# Nanobody edits against a Methylomonas GGDEF domain-containing protein

Target, a GGDEF domain-containing protein from Methylomonas: MDIDRFKRINDSYGHIIGDNVIKFVASLMCQFAFPHHHVARYGGEELAIIMPDTTLEEAREICENIRAAMEKSHLRRKANNEVIGIVTISIGIARLQCGENVENFIIRADKALYQAKENGRNRVVC

Starting nanobody, numbered sequentially along the chain: EVQLAESGGGLVEPGGSLRLSCAASGRTFSIEFMGWGRQAPGKQRELVATISRDGSPIYVDSVKGRFTISRDNAKNTVYLQMNSLKPEDTAVYYCNALNAELYDINNNSWGQGTQVTVSS

In silico complex, binder last:
């Protein structure tokens, strides 16, 4: 998953606020993920959940709940209680296929993520 | 800087009901989600239900249809109505508040827990 328009957040509010937005998203993912799932930062603004023993329908529901929760969050700056606007995330999902290597698995997830962004962001694509 | 006080735990028979309450105090203006996690013996704490500021609830599958979460924003209080309780629901139930205050890096607050035991 990827934080929508993250560069605008850094440009408008600085990297400290941007880093804390990432931490909030990670906290949200950890709340909705099962204990045996693994939440990790994949890149600067990209986050991943590895979901062992999870069906595609279960993964879609979890990711949609995370997306919806993020859309409904009003992120605030402490100093003046200023809401920094609505921050959304785009999510791509892939399920490991029998005999599929890790590289192709990640490529399918990245392709789904790219499609979520192309279709207008703030969505889950499988 | 958010303090959470849980109440309402106890011992019930299978099929019984309990209602948990949790009041938040301190810096409550930035709380976006209030909810409940639980920790069974020998397991990690897991989310049970959470409710957004606007009243939209989210439940894990194992409690859907049996548990109802609600929230009173004026009192900064979240409630969990637990019906049709099963022995598998036995755990310490922790209140949770998820802050959306970006200046402070501590986004999650957890209470001290209240024991719920479902036993014949």
């Amino acid at each position: 998953m990827d934080i929508d328009r993250f560069k605008r957040i850094n440009d408008s509010y600085g990297h400290i606020i941007g880093d804390n937005v990432i931490k909030f998203v990670a906290s949200l993912m950890c709340q909705f993920a099962f204990p045996h799932h693994h939440v990790a930062r994949y890149g600067g603004e990209e986050l991943a959940i590895i979901m062992p023993d999870t069906t595609l329908e279960e993964a879609r529901e979890i990711c949609e709940n995370i997306r919806a929760a993020m859309e409904k969050s009003h992120l605030r700056r402490k100093a003046n209680n200023e809401v920094i606007g609505i921050v959304t995330i785009s999510i791509g999902i892939a399920r490991l296929q029998c005999g599929e290597n890790v590289e192709n698995f990640i490529i399918r997830a990245d392709k789904a993520l790219y499609q979520a962004k192309e279709n207008g962001r703030n969505r889950v694509v499988c | 800087e958010v303090q959470l006080a849980e109440s309402g735990g106890g011992l019930v028979e299978p099929g019984g009901s309990l209602r948990l309450s949790c009041a938040a105090s301190g810096r409550t203006f930035s709380i976006e989600f209030m909810g409940w996690g639980r920790q069974a013996p020998g397991k990690q704490r897991e989310l049970v239900a959470t409710i957004s500021r606007d009243g939209s609830p989210i439940y894990v599958d194992s409690v859907k249809g049996r548990f109802t979460i609600s929230r009173d924003n004026a009192k900064n209080t979240v409630y969990l109505q637990m019906n049709s309780l099963k022995p598998e629901d036995t755990a310490v139930y922790y209140c949770n508040a998820l802050n959306a205050e970006l200046y402070d890096i501590n986004n999650n607050s957890w209470g001290q827990g209240t024991q719920v035991t479902v036993s014949s």

All structures and binding effects described here are computed, and none has been measured.

Trial 1. F33W, in CDR1, has a positive predicted effect relative to the starting design, the first reference. The binder's Phe33 packs against target Ala69. Trp33 keeps that contact, reaches Lys72 and hydrogen-bonds to Ser73. Its larger ring carries an NH donor, which probably suits this partly polar helix end. The variant becomes the reference.

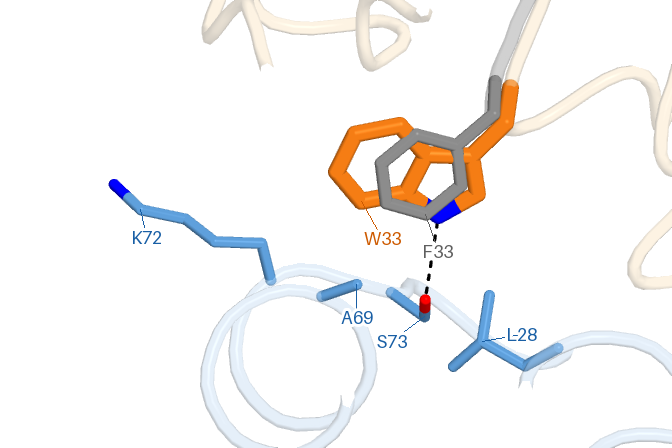
F33W with target Leu28, Ala69, Lys72 and Ser73, showing the old side chain in gray, the new one in orange and the target in blue. The close-ups each come from a single predicted structure, whose polar contacts are dashed; the text follows the consensus of the predictions, so the two can differ.

Trial 2. W33V+R53E+L98Y underperforms the reference in silico by a wide margin. No reliable pose emerges, so new contacts are unknown. Removing the like charge between binder Arg53 and target Arg76 looks helpful in principle. However, valine gives up the Trp33 ring, and tyrosine may crowd the CDR3 site where Leu98 meets target Phe24 and Leu28.

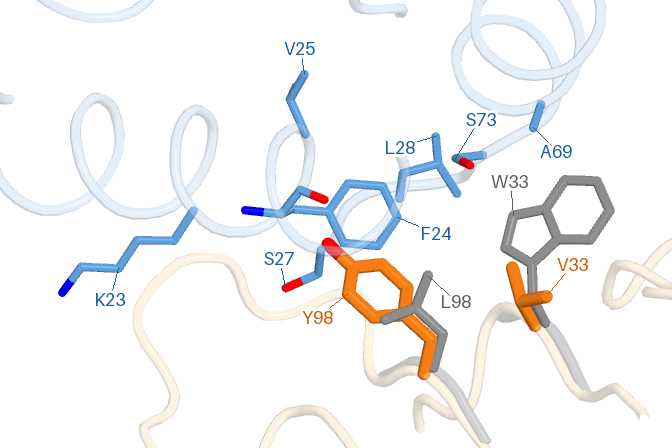
L98Y and W33V, laid onto the earlier design's pose, near target Phe24, Leu28, Ala69 and Ser73.

Trial 3. With L102F, predicted affinity is lower. In CDR3, Leu102 nestles among target Ile17, Asn20, Val21, Leu75, Arg76 and Ile84, and its backbone hydrogen-bonds to Asn20 and the Arg76 backbone. Phenylalanine keeps the packing and adds Arg77, but loses the bond to Arg76, while binder Tyr103 loses target Ile17 and Arg77. The bulkier ring probably displaces the loop.

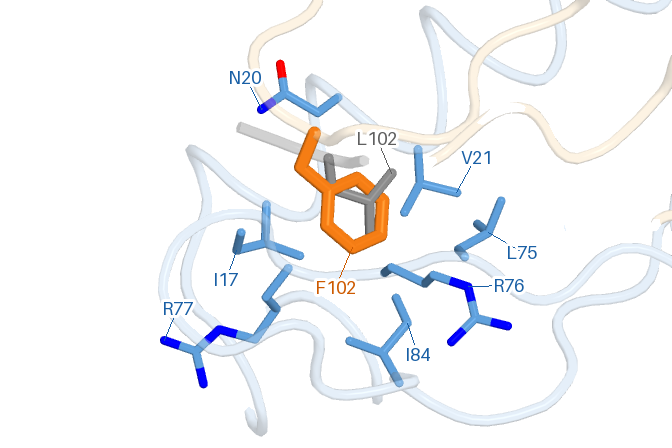
L102F among target Ile17, Asn20, Val21, Leu75, Arg76, Arg77 and Ile84.

Trial 4. F29L leaves predicted affinity essentially unchanged. The CDR1 residue Phe29 rests on target Ala79, Asn80 and Asn81, whereas leucine makes no lasting contact. Packing against this mostly polar loop apparently contributes little. The reference keeps Phe29.

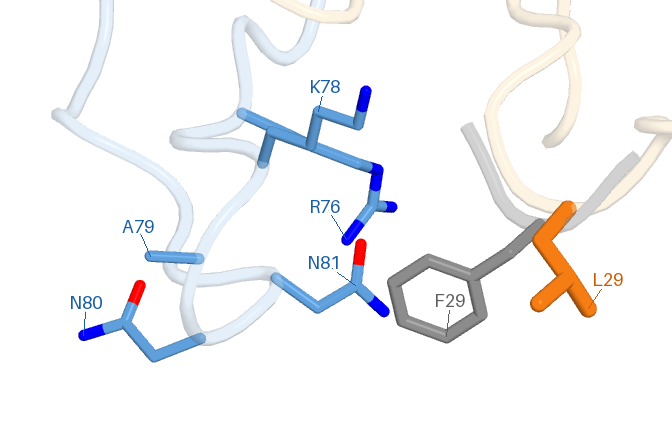
F29L beside target Ala79, Asn80 and Asn81.

Trial 5. For F29L+A100P, the predicted effect is negative. Leu29 again makes no stable contact, but it is neutral alone, which implicates the proline. Ala100 in CDR3 packs on target Phe24 and Leu75 and forms a backbone hydrogen bond with Arg76. Proline, which has no backbone NH and restricts the loop's shape, retains only Phe24.

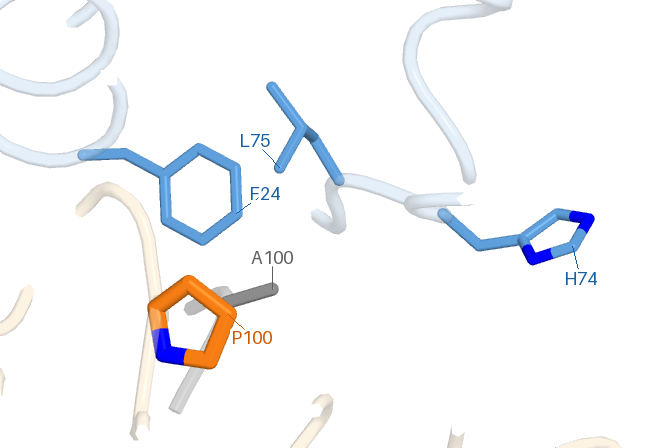
A100P near target Phe24, His74 and Leu75.

Trial 6. W33F+L98I+Y103F underperforms in silico, and its pose is uncertain. Reversing the gain of trial 1 is a likely contributor. The other edits add a β-branch at binder position 98 and strip the hydroxyl from Tyr103, which lies against target Ile17, Arg77 and Lys78. Their separate effects are unknown.

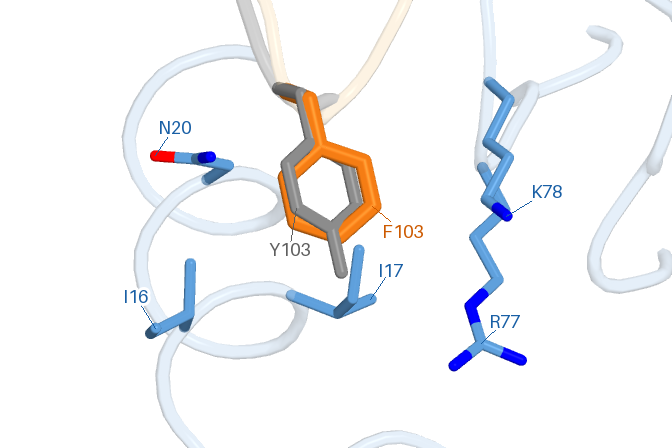
Y103F near target Ile17, Arg77 and Lys78.

Trial 7. Predicted affinity is lower for N96Y+L98M+L102E. The complex cannot be placed with confidence, so only the old contacts offer clues. Tyrosine replaces the CDR3 asparagine that hydrogen-bonds to target Gln31, and methionine alters the side chain facing Phe24 and Leu28. Glutamate brings a charge to the largely hydrophobic Leu102 site, a plausible cost, though no edit is isolated.

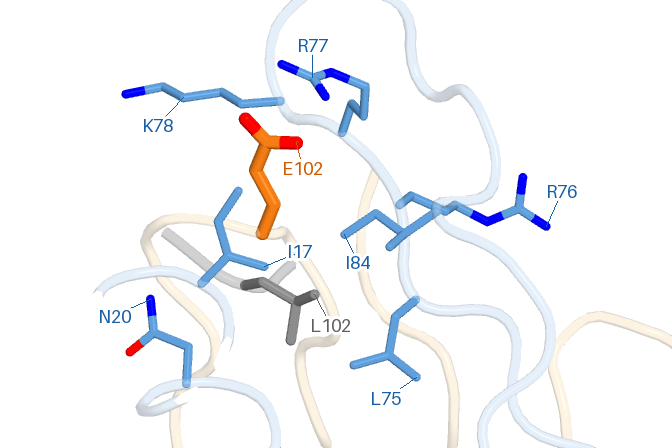
L102E near target Ile17, Leu75, Arg76 and Ile84.

Trial 8. T50M+L102I has a negative predicted effect, with no dependable pose. Thr50 in CDR2 only grazes target Phe32, and methionine needs more room. Isoleucine is as hydrophobic as Leu102 but branches closer to the backbone, which could disturb the hydrogen bonds to target Asn20 and Arg76. Either edit may be responsible.

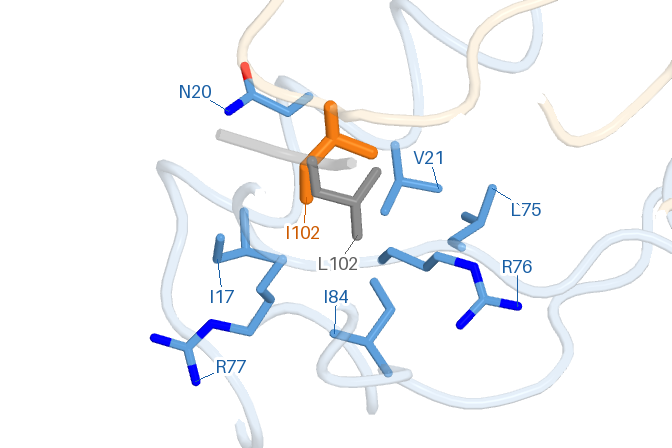
L102I near target Ile17, Asn20, Val21, Leu75 and Arg76.

Trial 9. F29Y+I58R gives much lower predicted affinity, and the binding mode is unresolved. Ile58 in CDR2 packs on target Phe32, Asn65 and Ala69, a mostly nonpolar patch that probably suits a long, charged arginine poorly. The hydroxyl added at binder position 29 may also matter.

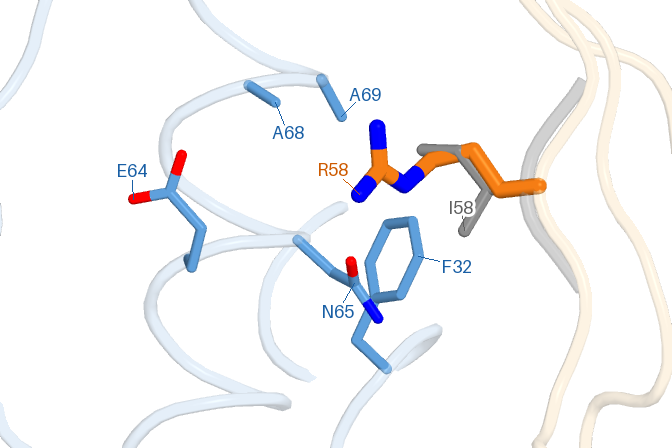
I58R, laid onto the earlier design's pose, near target Phe32, Asn65 and Ala69.

Trial 10. The predicted effect of D54N+S56G+N96P is strongly negative, and no trustworthy pose is obtained. In CDR2, Asp54 has no persistent contact in the reference, while Ser56 rests on target Lys72 through a side chain that glycine lacks. Proline removes the group with which Asn96 can bond to target Gln31, and it may distort the base of CDR3.

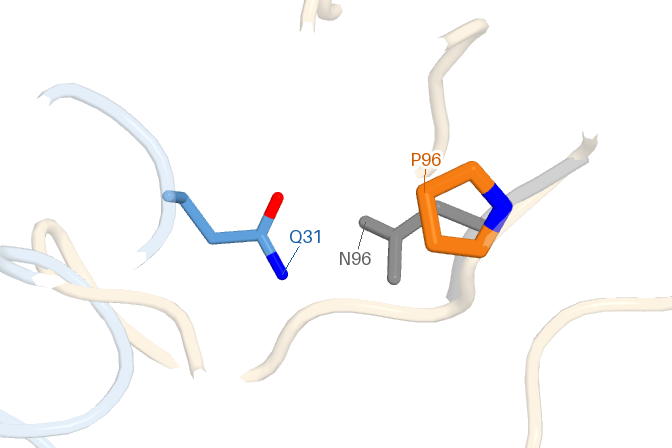
N96P, laid onto the earlier design's pose, beside target Gln31.

Trial 11. A100V+Y103K underperforms in silico and yields no well-defined pose. Valine may be too bulky where binder Ala100 approaches target Phe24 and Leu75. Lysine replaces the Tyr103 ring with a positive charge near target Arg77 and Lys78, where repulsion is plausible. The trial does not separate these explanations.

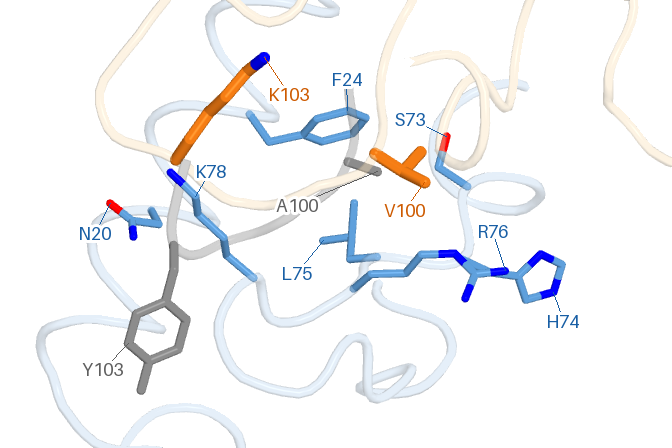
A100V and Y103K near target Phe24, Leu75, Arg76 and Lys78.

Trial 12. S52N+E101D outperforms the reference in silico. In CDR2, Ser52 makes no consistent contact, whereas the longer Asn52 hydrogen-bonds to the backbone of target Lys72. In CDR3, Glu101 packs on target Lys78 and Ala79 and bonds to the Ala79 backbone. The shorter Asp101 stays against Lys78 and bonds to that residue's backbone instead. Binder Asp54 also gains a hydrogen bond to target His74, while Phe29 draws away from Asn81. The added polar contacts may explain the gain, and both edits enter the reference.

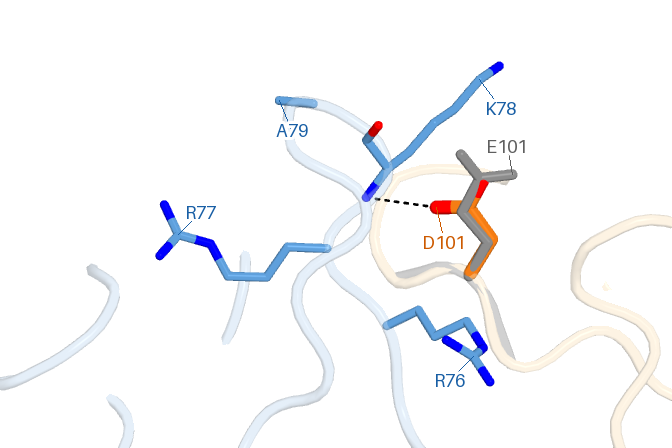
E101D beside target Arg76, Arg77, Lys78 and Ala79.

Trial 13. With F29Y+E32Q, predicted affinity is far lower. Glu32 in CDR1 packs on target Ser73 and His74 and hydrogen-bonds to both the backbone and side chain of His74. Neutral glutamine keeps the His74 packing and backbone bond but loses the rest, and binder Asp54 also loses its bond to His74. Position 29 merely trades a faint contact with target Asn81 for one with Lys78. Weaker bonding around His74 is the likelier cause, although F29Y is also present in the large loss of trial 9.

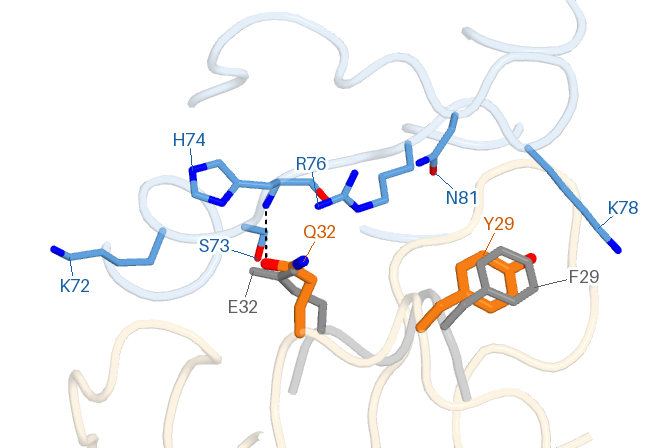
E32Q and F29Y near target Ser73, His74, Lys78 and Asn81.

Trial 14. L98M+N107F+N108V, all in CDR3, has a positive predicted effect. Met98 keeps the leucine's contacts with target Phe24 and Leu28 and adds Ser27. Phe107 exchanges the asparagine's hydrogen bond to Ser27 for packing on Lys23, Phe24 and Ser27. Val108 packs on target Gln31, which Asn108 only brushes. Elsewhere, binder Asp101 stops packing on target Lys78, and binder Arg27 is no longer near that like charge. Broader nonpolar coverage of the helix probably drives the gain, and the edits join the reference together. Methionine at 98 is thus tolerated here, despite its presence in trial 7.

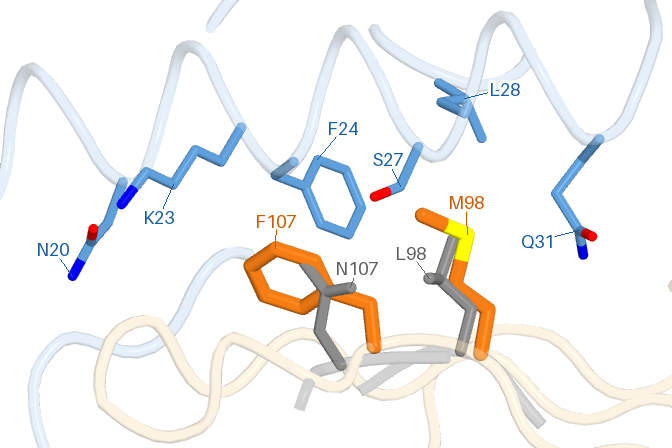
L98M and N107F against target Lys23, Phe24, Ser27, Leu28 and Gln31.

Trial 15. The predicted effect of I105P is neutral. Ile105 in CDR3 lightly touches target Asn20 and Lys23, and proline packs on Asn20 alone. This apparently peripheral position accepts a rigid residue without clear benefit, so Ile105 stays.

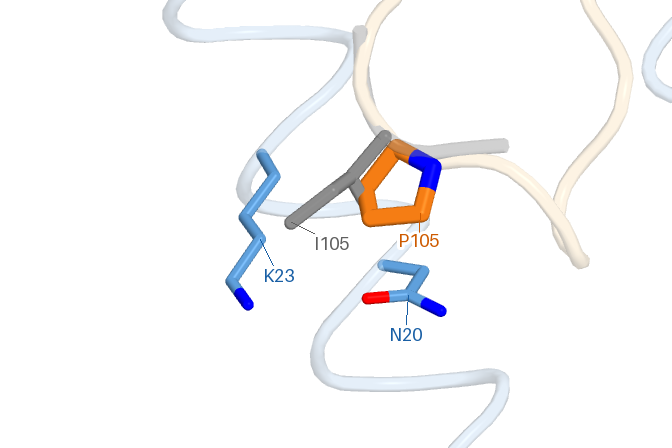
I105P beside target Asn20 and Lys23.

Trial 16. W33V+F107E underperforms heavily in silico. Binder Val33 only skims target Leu28, Gln31 and Ser73, losing the tryptophan's packing on Ala69 and Lys72 and its bond to Ser73. Glu107 gives up the ring's packing and just reaches target Ser27. Binder Asn52 gains contacts with target Ala69, Lys72 and Ser73, but Glu32 and Asp54 lose hydrogen bonds to the His74 side chain. The new contacts apparently cannot make up for the missing aromatic rings.

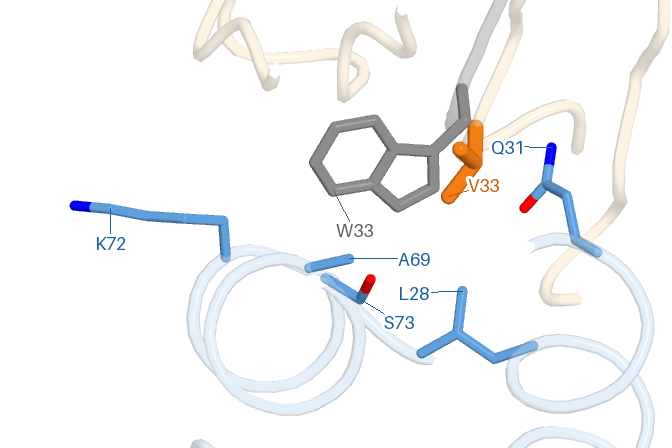
W33V near target Leu28, Gln31, Ala69, Lys72 and Ser73.

The best design is the reference from trial 14, carrying F33W+S52N+L98M+E101D+N107F+N108V. Its predicted affinity is much higher than that of the starting design, and its modelled interface is moderately confident.

Final sequence: EVQLAESGGGLVEPGGSLRLSCAASGRTFSIEWMGWGRQAPGKQRELVATINRDGSPIYVDSVKGRFTISRDNAKNTVYLQMNSLKPEDTAVYYCNAMNADLYDINFVSWGQGTQVTVSS

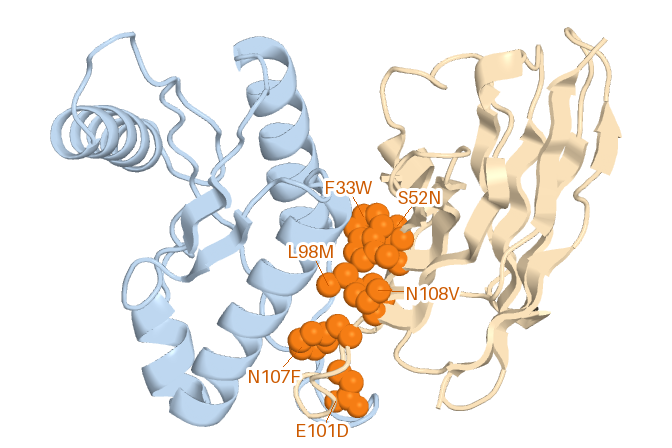
The final complex, with the target in pale blue, the binder in pale orange and side chains that differ from the start as orange spheres.

The predictions favor a binder that covers the target helix from Lys23 to Phe32 with nonpolar side chains: Met98, Phe107 and Val108, supported as a group, with Ile58 on Phe32. They favor leucine at binder position 102 and small alanine at 100, both pairing with the backbone of target Arg76, and the Tyr103 ring beside them. Near target Ala69 to His74, the preference is for tryptophan at 33 and hydrogen-bonding partners such as Glu32, Asn52 and Asp54. Asn96 supplies a polar contact to target Gln31.

The clearest changes to avoid are a smaller residue at binder position 33, phenylalanine at 102 and proline at 100. Charges at 58, 102 and 107, lysine at 103, and loss of the Glu32 charge also appear unfavorable, but only on evidence from combined edits. Leucine at 29 and proline at 105 make little predicted difference.